The target is serine acetyltransferase from Pantoea.

Target sequence: MKATELIKCDLYRYAAAKTFKKFLKYFLKNDAFNFCFWFRMSSHENKLLRRISKRIFKLKCRKFHIFLSPGTRIGAGMYIGHIDVGCIIINPGTQIGANFNISPNVCIGSNTGNCAVIGDNVYLAPNVSIVEGVNIGNDVVIGAGSVLTKDIPSYAVAAGNPAKVIKSHDKNGFIQNEVETGEKINSQAG

Starting binder sequence: MSKEELIELQKTLLEQYKVVIKDEKKYKEFKRRAEKYLKENLGKNPTKAEVWNFFDKQFREIMQ

Predicted complex (target, then binder):
Amino acid sequence: MKATELIKCDLYRYAAAKTFKKFLKYFLKNDAFNFCFWFRMSSHENKLLRRISKRIFKLKCRKFHIFLSPGTRIGAGMYIGHIDVGCIIINPGTQIGANFNISPNVCIGSNTGNCAVIGDNVYLAPNVSIVEGVNIGNDVVIGAGSVLTKDIPSYAVAAGNPAKVIKSHDKNGFIQNEVETGEKINSQAG
Amino acid sequence: MSKEELIELQKTLLEQYKVVIKDEKKYKEFKRRAEKYLKENLGKNPTKAEVWNFFDKQFREIMQ
Repeated sequence: MKATELIKCDLYRYAAAKTFKKFLKYFLKNDAFNFCFWFRMSSHENKLLRRISKRIFKLKCRKFHIFLSPGTRIGAGMYIGHIDVGCIIINPGTQIGANFNISPNVCIGSNTGNCAVIGDNVYLAPNVSIVEGVNIGNDVVIGAGSVLTKDIPSYAVAAGNPAKVIKSHDKNGFIQNEVETGEKINSQAG
Repeated sequence: MSKEELIELQKTLLEQYKVVIKDEKKYKEFKRRAEKYLKENLGKNPTKAEVWNFFDKQFREIMQ
């Protein structure tokens, strides 16, 4: 998927619209969307734009205390909650599906060299730590302060340290302005 | 993964899927498929991704 298509999907998560007027408003006034824009542009097909965008993206990462590498596999419609509140760490080998929601102070690491594989419509609440190369399904909510060491099936609500499935739901209701995509990264990781 | 790792992973996954598969008949069929998979793959050293993909596929099929 091209960077411009990903940017439109990301915009929709914030603005519920893909118009140029909404793009301009959110690019100028919403730090989280602005961050996502530069993340997507850091993998743009044009070599010059990609190089310039990577430099700008690096400055944004420093400003918001976010460790996220260009080219990290994150599907369309990413949403960063409260970007100016805490740090975020995402291991470069991580794979994440569409409609991702990430909160402050989330750490997606790797303890054994295996990186997390996360499906579509996943919500990571504040202060979640993923410390193993776990598989997380689709439509999953991970409760605040949880530490994940094991795989989490689709449609689960999990919480605790170590995190355990505590209940299920039919759909992740925490994902607002969900974008439709033809590609699901979790099914490709298998 | 080793035989011991596969047995433990499957046990852990079954416990978690029991919470999400609320229909007892559907869970019993899911468990039957998982136990068959274990028997067929115990000596074949499947990857963690292969095991996860099997469980996820069976879950989606059963919950249709």

All structures and outcomes here are computed predictions about the interface, and none has been tested by experiment.

## Variant 1: N53E

The change N53E, in the binder's third helix, gives a poorer predicted binder than the starting design, which remains the reference, meaning the best design so far. Asn53 has no consistent contact with the target, yet with glutamate there the binder cannot be placed reliably. The added negative charge may be unwelcome, but no lost contact explains the result.

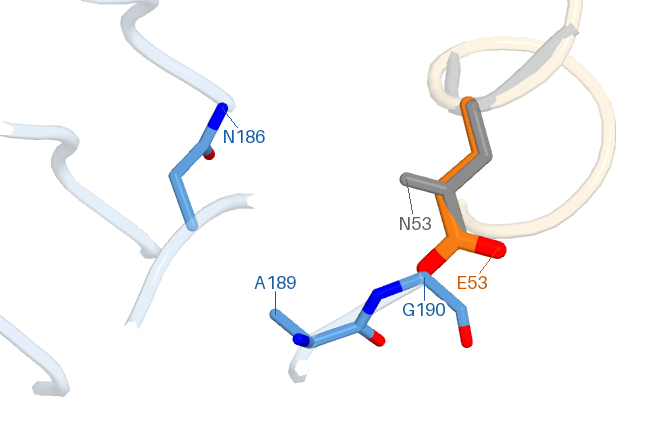
N53E laid onto the reference pose, with the old side chain in gray, the new one in orange and target residues Asn186, Ala189 and Gly190 in blue. The close-ups each come from a single predicted structure, whose polar contacts are dashed; only those that persist from model to model count as bonds in the text.

## Variant 2: K22F

With K22F, in a binder loop, the design ranks far lower and is set aside. Lys22 only grazes the target's Ser168, while the phenylalanine variant has no dependable modelled position on the target. A flexible, charged side chain has become a bulky, oily ring, but so faint a contact does not account for so large a drop.

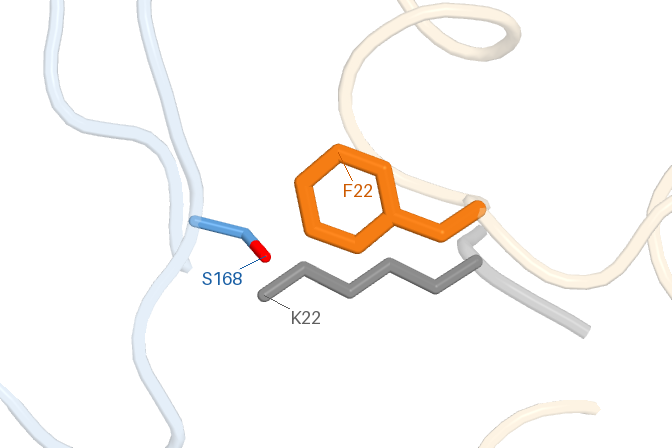
K22F beside the target's Ser168.

## Variant 3: T12D

T12D, in the first helix, is computed to be favorable, and this variant becomes the reference. Thr12 rests against the target's Lys150. Asp12 keeps that contact and adds a salt bridge, a pairing of opposite charges that probably explains the gain. Nearby, the binder's Gln16 moves its hydrogen bond along the target backbone from Asp151 to Val165.

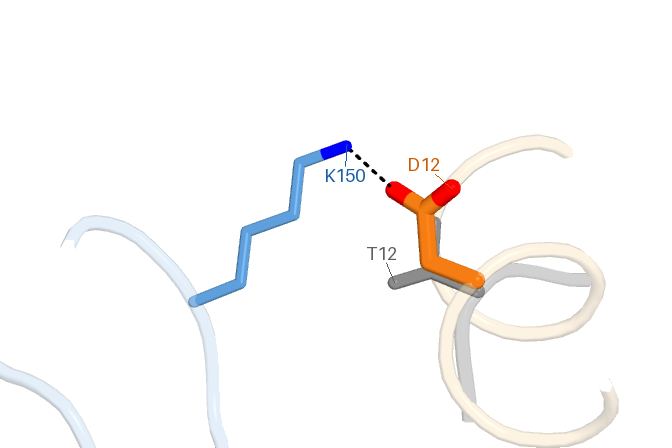
T12D with the target's Lys150.

## Variant 4: F59H

Adding F59H in the third helix makes a better predicted binder, so the change is carried forward. Phe59 lies against the target's Tyr155, whereas His59 touches both Tyr155 and Ser154. Histidine keeps a flat ring but is smaller and more polar, which may suit a stretch of target loop bearing hydroxyl groups.

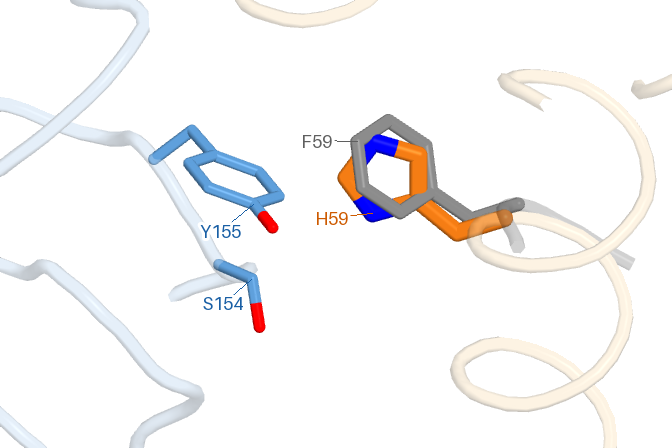
F59H next to target residues Ser154 and Tyr155.

## Variant 5: L9Y

The first-helix change L9Y is predicted to be harmless but brings no clear gain, and the reference keeps Leu9. Leucine just brushes the target's Asp151, while tyrosine sits against it and forms a hydrogen bond. Polar groups must give up bonds to water to pair with each other, which may be why the extra contact earns so little.

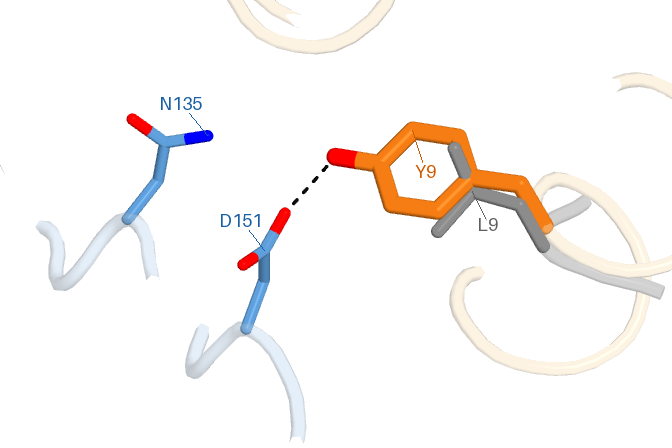
L9Y near target residues Asn135 and Asp151.

## Variant 6: K22E and H59M

Together, K22E and H59M are computed to be strongly unfavorable, and neither is kept. In the binder's loop, Glu22 turns a faint contact with the target's Ser168 into a hydrogen bond. Met59 still touches the target's Tyr155, as the binder's Val20 now does too, but it loses histidine's contact with Ser154. The cost could come from reversing the charge at position 22, removing the ring at position 59, or both.

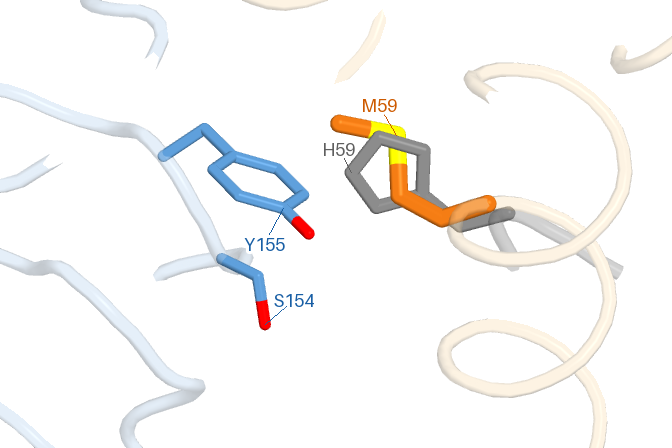
H59M beside the target's Ser154 and Tyr155.

## Variant 7: W52G

W52G, in the third helix, yields a far poorer predicted binder, leaving the reference unchanged. Trp52 spans two target loop segments, touching Asn135, Ile136 and Gly137 in one and Asp151, Ile152 and Pro153 in the other. With glycine, no convincing bound arrangement emerges. Losing the broad indole ring probably removes the center of the interface, and glycine may also loosen the helix.

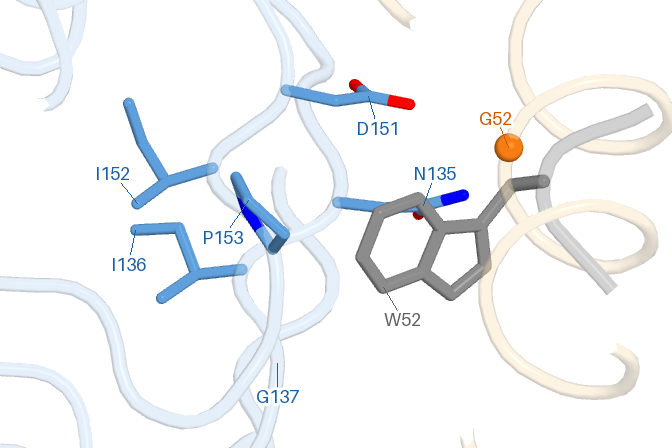
W52G among target residues Asn135 to Gly137 and Asp151 to Pro153.

## Variant 8: K48W and W52Q

The third-helix pair K48W and W52Q ranks far below the reference and is dropped. Lys48 normally forms a salt bridge with the target's Asp151 and a hydrogen bond to the backbone of its Gly133. This variant gives up both that charged group and the Trp52 ring, and its placement becomes uncertain. A tryptophan one helical turn away apparently cannot compensate, although the effect of K48W alone is unknown.

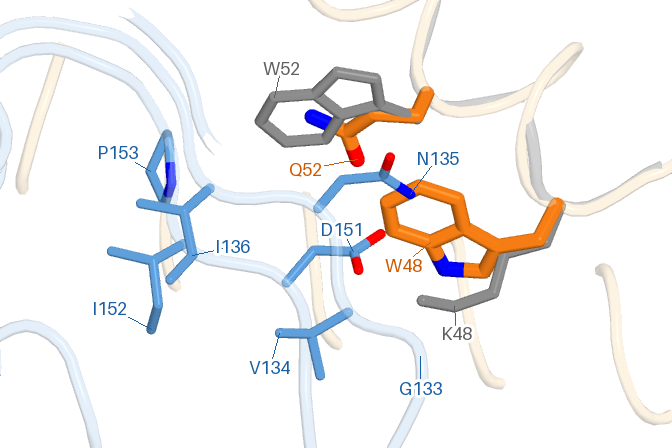
K48W and W52Q laid onto the reference pose, with target residues including Gly133, Asn135, Asp151 and Pro153.

## Variant 9: V20Q and W52S

Combining V20Q with W52S is predicted to be very harmful, so the reference stands. Val20, in the first helix, nestles against the target's Pro153, Ala156 and Ser168. Glutamine is longer and more polar than valine, and serine is much too small to cover the surface under Trp52. The complex can no longer be modelled with confidence. Since losing tryptophan could be enough to cause this, the result says little about position 20.

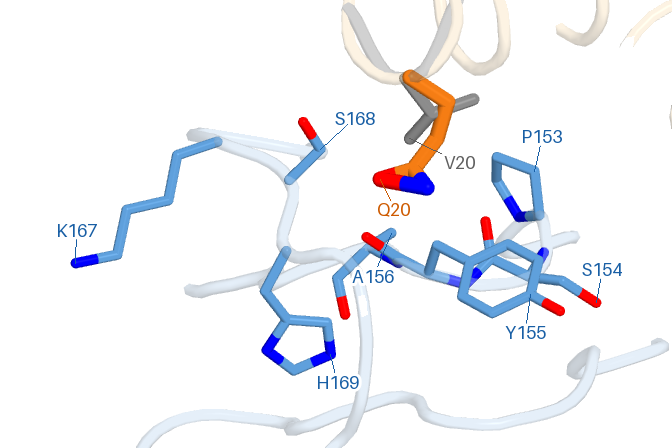
V20Q laid onto the reference pose, near target residues including Pro153, Ala156 and Ser168.

## Variant 10: D12V and V19A

With D12V and V19A, both in the first helix, the design ranks much lower and is not retained. Val12 loses the salt bridge to the target's Lys150 and finds no lasting partner. Val19 reaches the target's Val165 and Lys167, but the shorter Ala19 reaches only Val165. The hydrogen bond from the binder's Gln16 also returns to the target's Asp151 backbone. Lost charge pairing and thinner packing may both contribute.

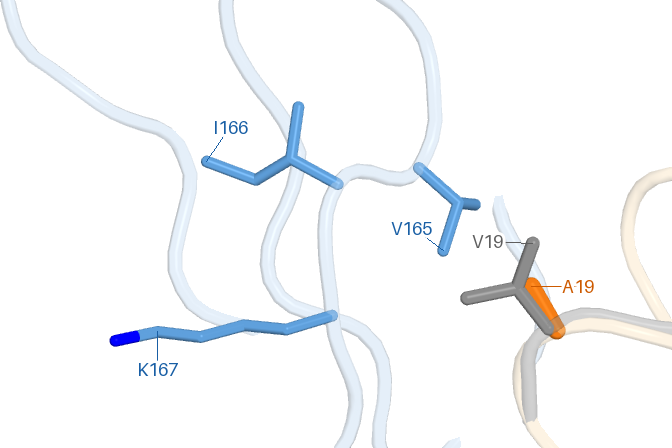
V19A alongside the target's Val165, Ile166 and Lys167.

## Variant 11: K22M

On its own, K22M is computed to be unfavorable, and Lys22 stays. Methionine resembles lysine in length and flexibility, and it makes the same glancing contact with the target's Ser168, so the contacts offer no explanation. Every replacement tried so far removes the positive charge, which suggests that the charge matters in this binder loop.

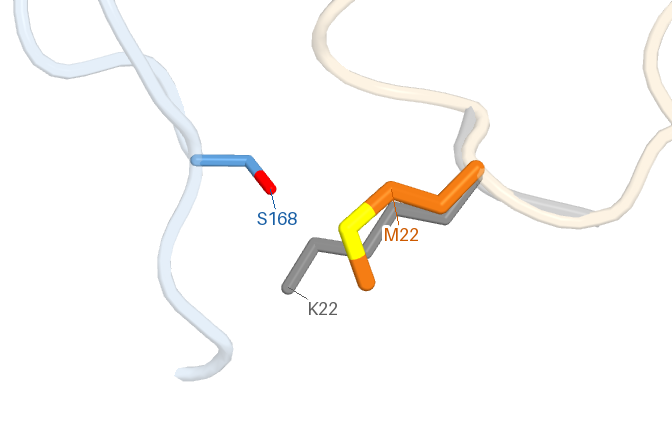
K22M near the target's Ser168.

## Variant 12: L13V

L13V ranks about level with the reference and is not adopted. Leu13, in the first helix, skims the target's Asp151, and the shorter valine has no persistent target contact. The binder's Gln16 again switches its hydrogen bond from the target's Val165 backbone to that of Asp151. Neither this switch nor the marginal leucine contact seems to count for much.

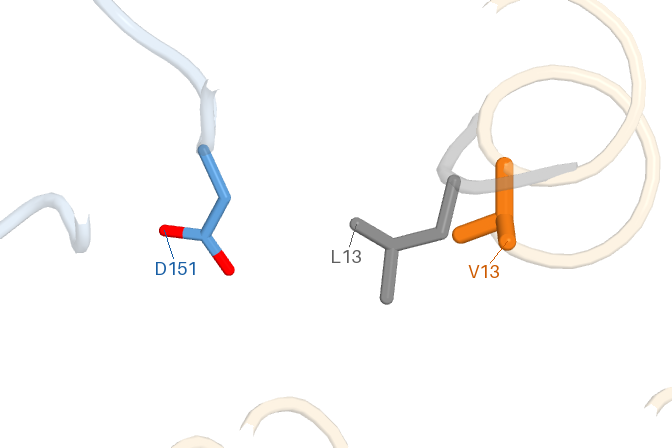
L13V with the target's Asp151.

## Variant 13: W52F and H59F

The variant carrying W52F and H59F is a much poorer predicted binder, and both changes are discarded. Phe52 touches the same target residues as tryptophan, while Phe59 keeps the target's Tyr155 but loses Ser154. Elsewhere, the binder's Asp56 gains a hydrogen bond to Ser154, and its Val20 loses contact with the target's Pro153.

H59F undoes an earlier gain, so it probably explains part of the decline. The smaller ring at position 52 may add to it, because touching the same neighbors need not mean burying as much surface.

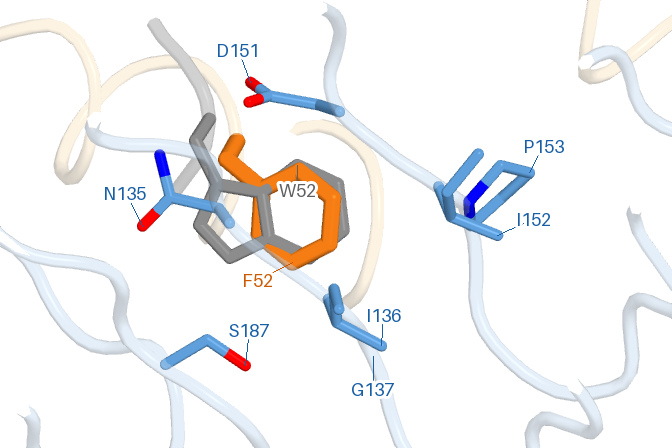
W52F with target residues Asn135 to Gly137, Asp151 to Pro153, and Ser187.

## Variant 14: Q16A and A49R

Q16A and A49R together are computed to be strongly favorable, making this variant the reference. In the first helix, Ala16 stays against the target's Pro153 but gives up glutamine's packing and hydrogen bond with Val165. In the third helix, Ala49 has no regular target partner, whereas Arg49 lies against the target's Val117 and Ala189 and forms hydrogen bonds to Asn135 and Asn186.

Arginine offers a long stem for packing and a tip rich in hydrogen-bond donors. Its reach plausibly extends the interface, but neither change is tested alone, so the credit belongs to the pair.

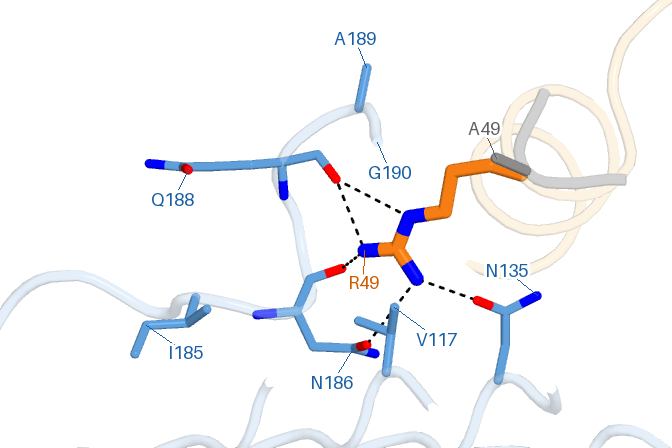
A49R among target residues including Val117, Asn135, Asn186 and Ala189.

## Variant 15: D12I and K22Q

Pairing D12I with K22Q is predicted to be very harmful, and the reference is unchanged. Ile12 still touches the target's Lys150 but cannot form aspartate's salt bridge. Gln22 gains a hydrogen bond to the target's Ser168 while giving up lysine's charge. The outcome fits the earlier preferences for Asp12 and Lys22, without showing which loss matters more.

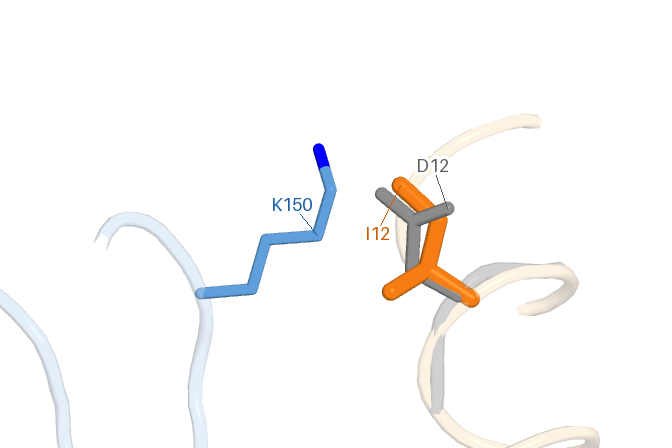
D12I beside the target's Lys150.

## Variant 16: D56E

D56E, in the third helix, is computed to be roughly neutral, so Asp56 remains. Aspartate only just reaches the target's Ser154. Glutamate, longer by one carbon, forms hydrogen bonds to both its side chain and its backbone. The cost of ordering a more flexible side chain and shedding its water may offset those bonds.

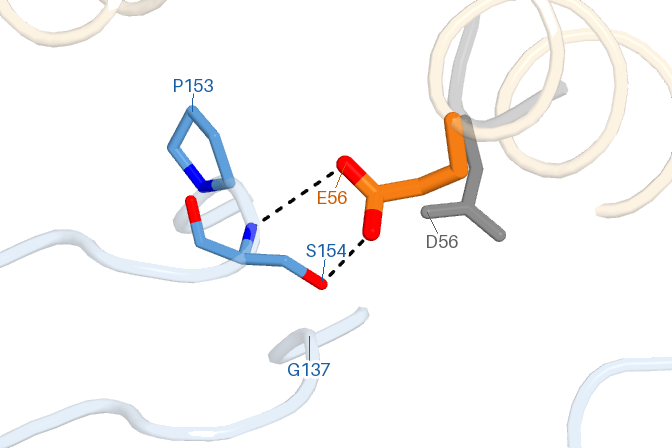
D56E near the target's Gly137, Pro153 and Ser154.

## What the target favors

The best design overall is variant 14, which carries T12D, Q16A, A49R and F59H. It ranks far higher than the start, and its interface is predicted with confidence.

Final binder sequence: MSKEELIELQKDLLEAYKVVIKDEKKYKEFKRRAEKYLKENLGKNPTKREVWNFFDKQHREIMQ

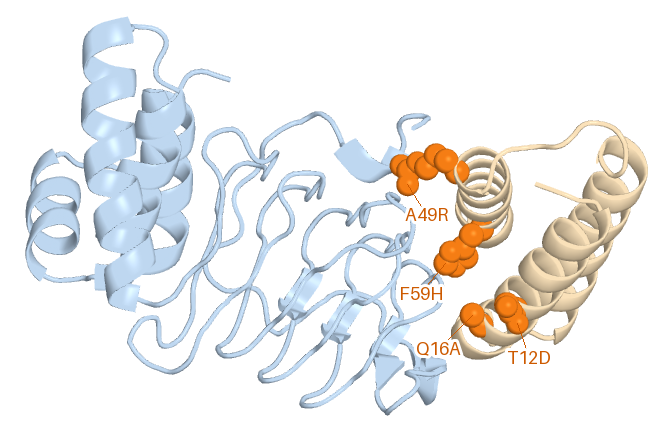
The whole final complex, with the target in pale blue, the binder in pale orange and the side chains that differ from the start as orange spheres.

The predictions favor a large aromatic side chain at binder position 52, where tryptophan bridges the target loops around Ile136 and Ile152. Beside it, the binder's Ala16, Tyr17, Val19 and Val20 supply largely nonpolar packing against the target's Pro153 and neighboring strands.

Around this center, the favored side chains complement polar parts of the target. The binder's acidic Asp12 pairs with the target's Lys150, and its basic Lys48 with the target's Asp151. At binder position 59, histidine's polar ring is preferred to phenylalanine beside the target's Ser154 and Tyr155. A long hydrogen-bond donor at position 49, arginine, reaches the target's Asn135 and Asn186 and is favored in combination with the binder's Ala16.

The predictions argue against shrinking the binder's Trp52, putting glutamate at position 53, or replacing Lys22, despite its slight contact. Nonpolar residues at position 12 and alanine at position 19 also fare poorly, though only paired changes test them. An extra hydrogen bond is not enough reason to keep a change, since those added at positions 9 and 56 leave predicted binding about where it was.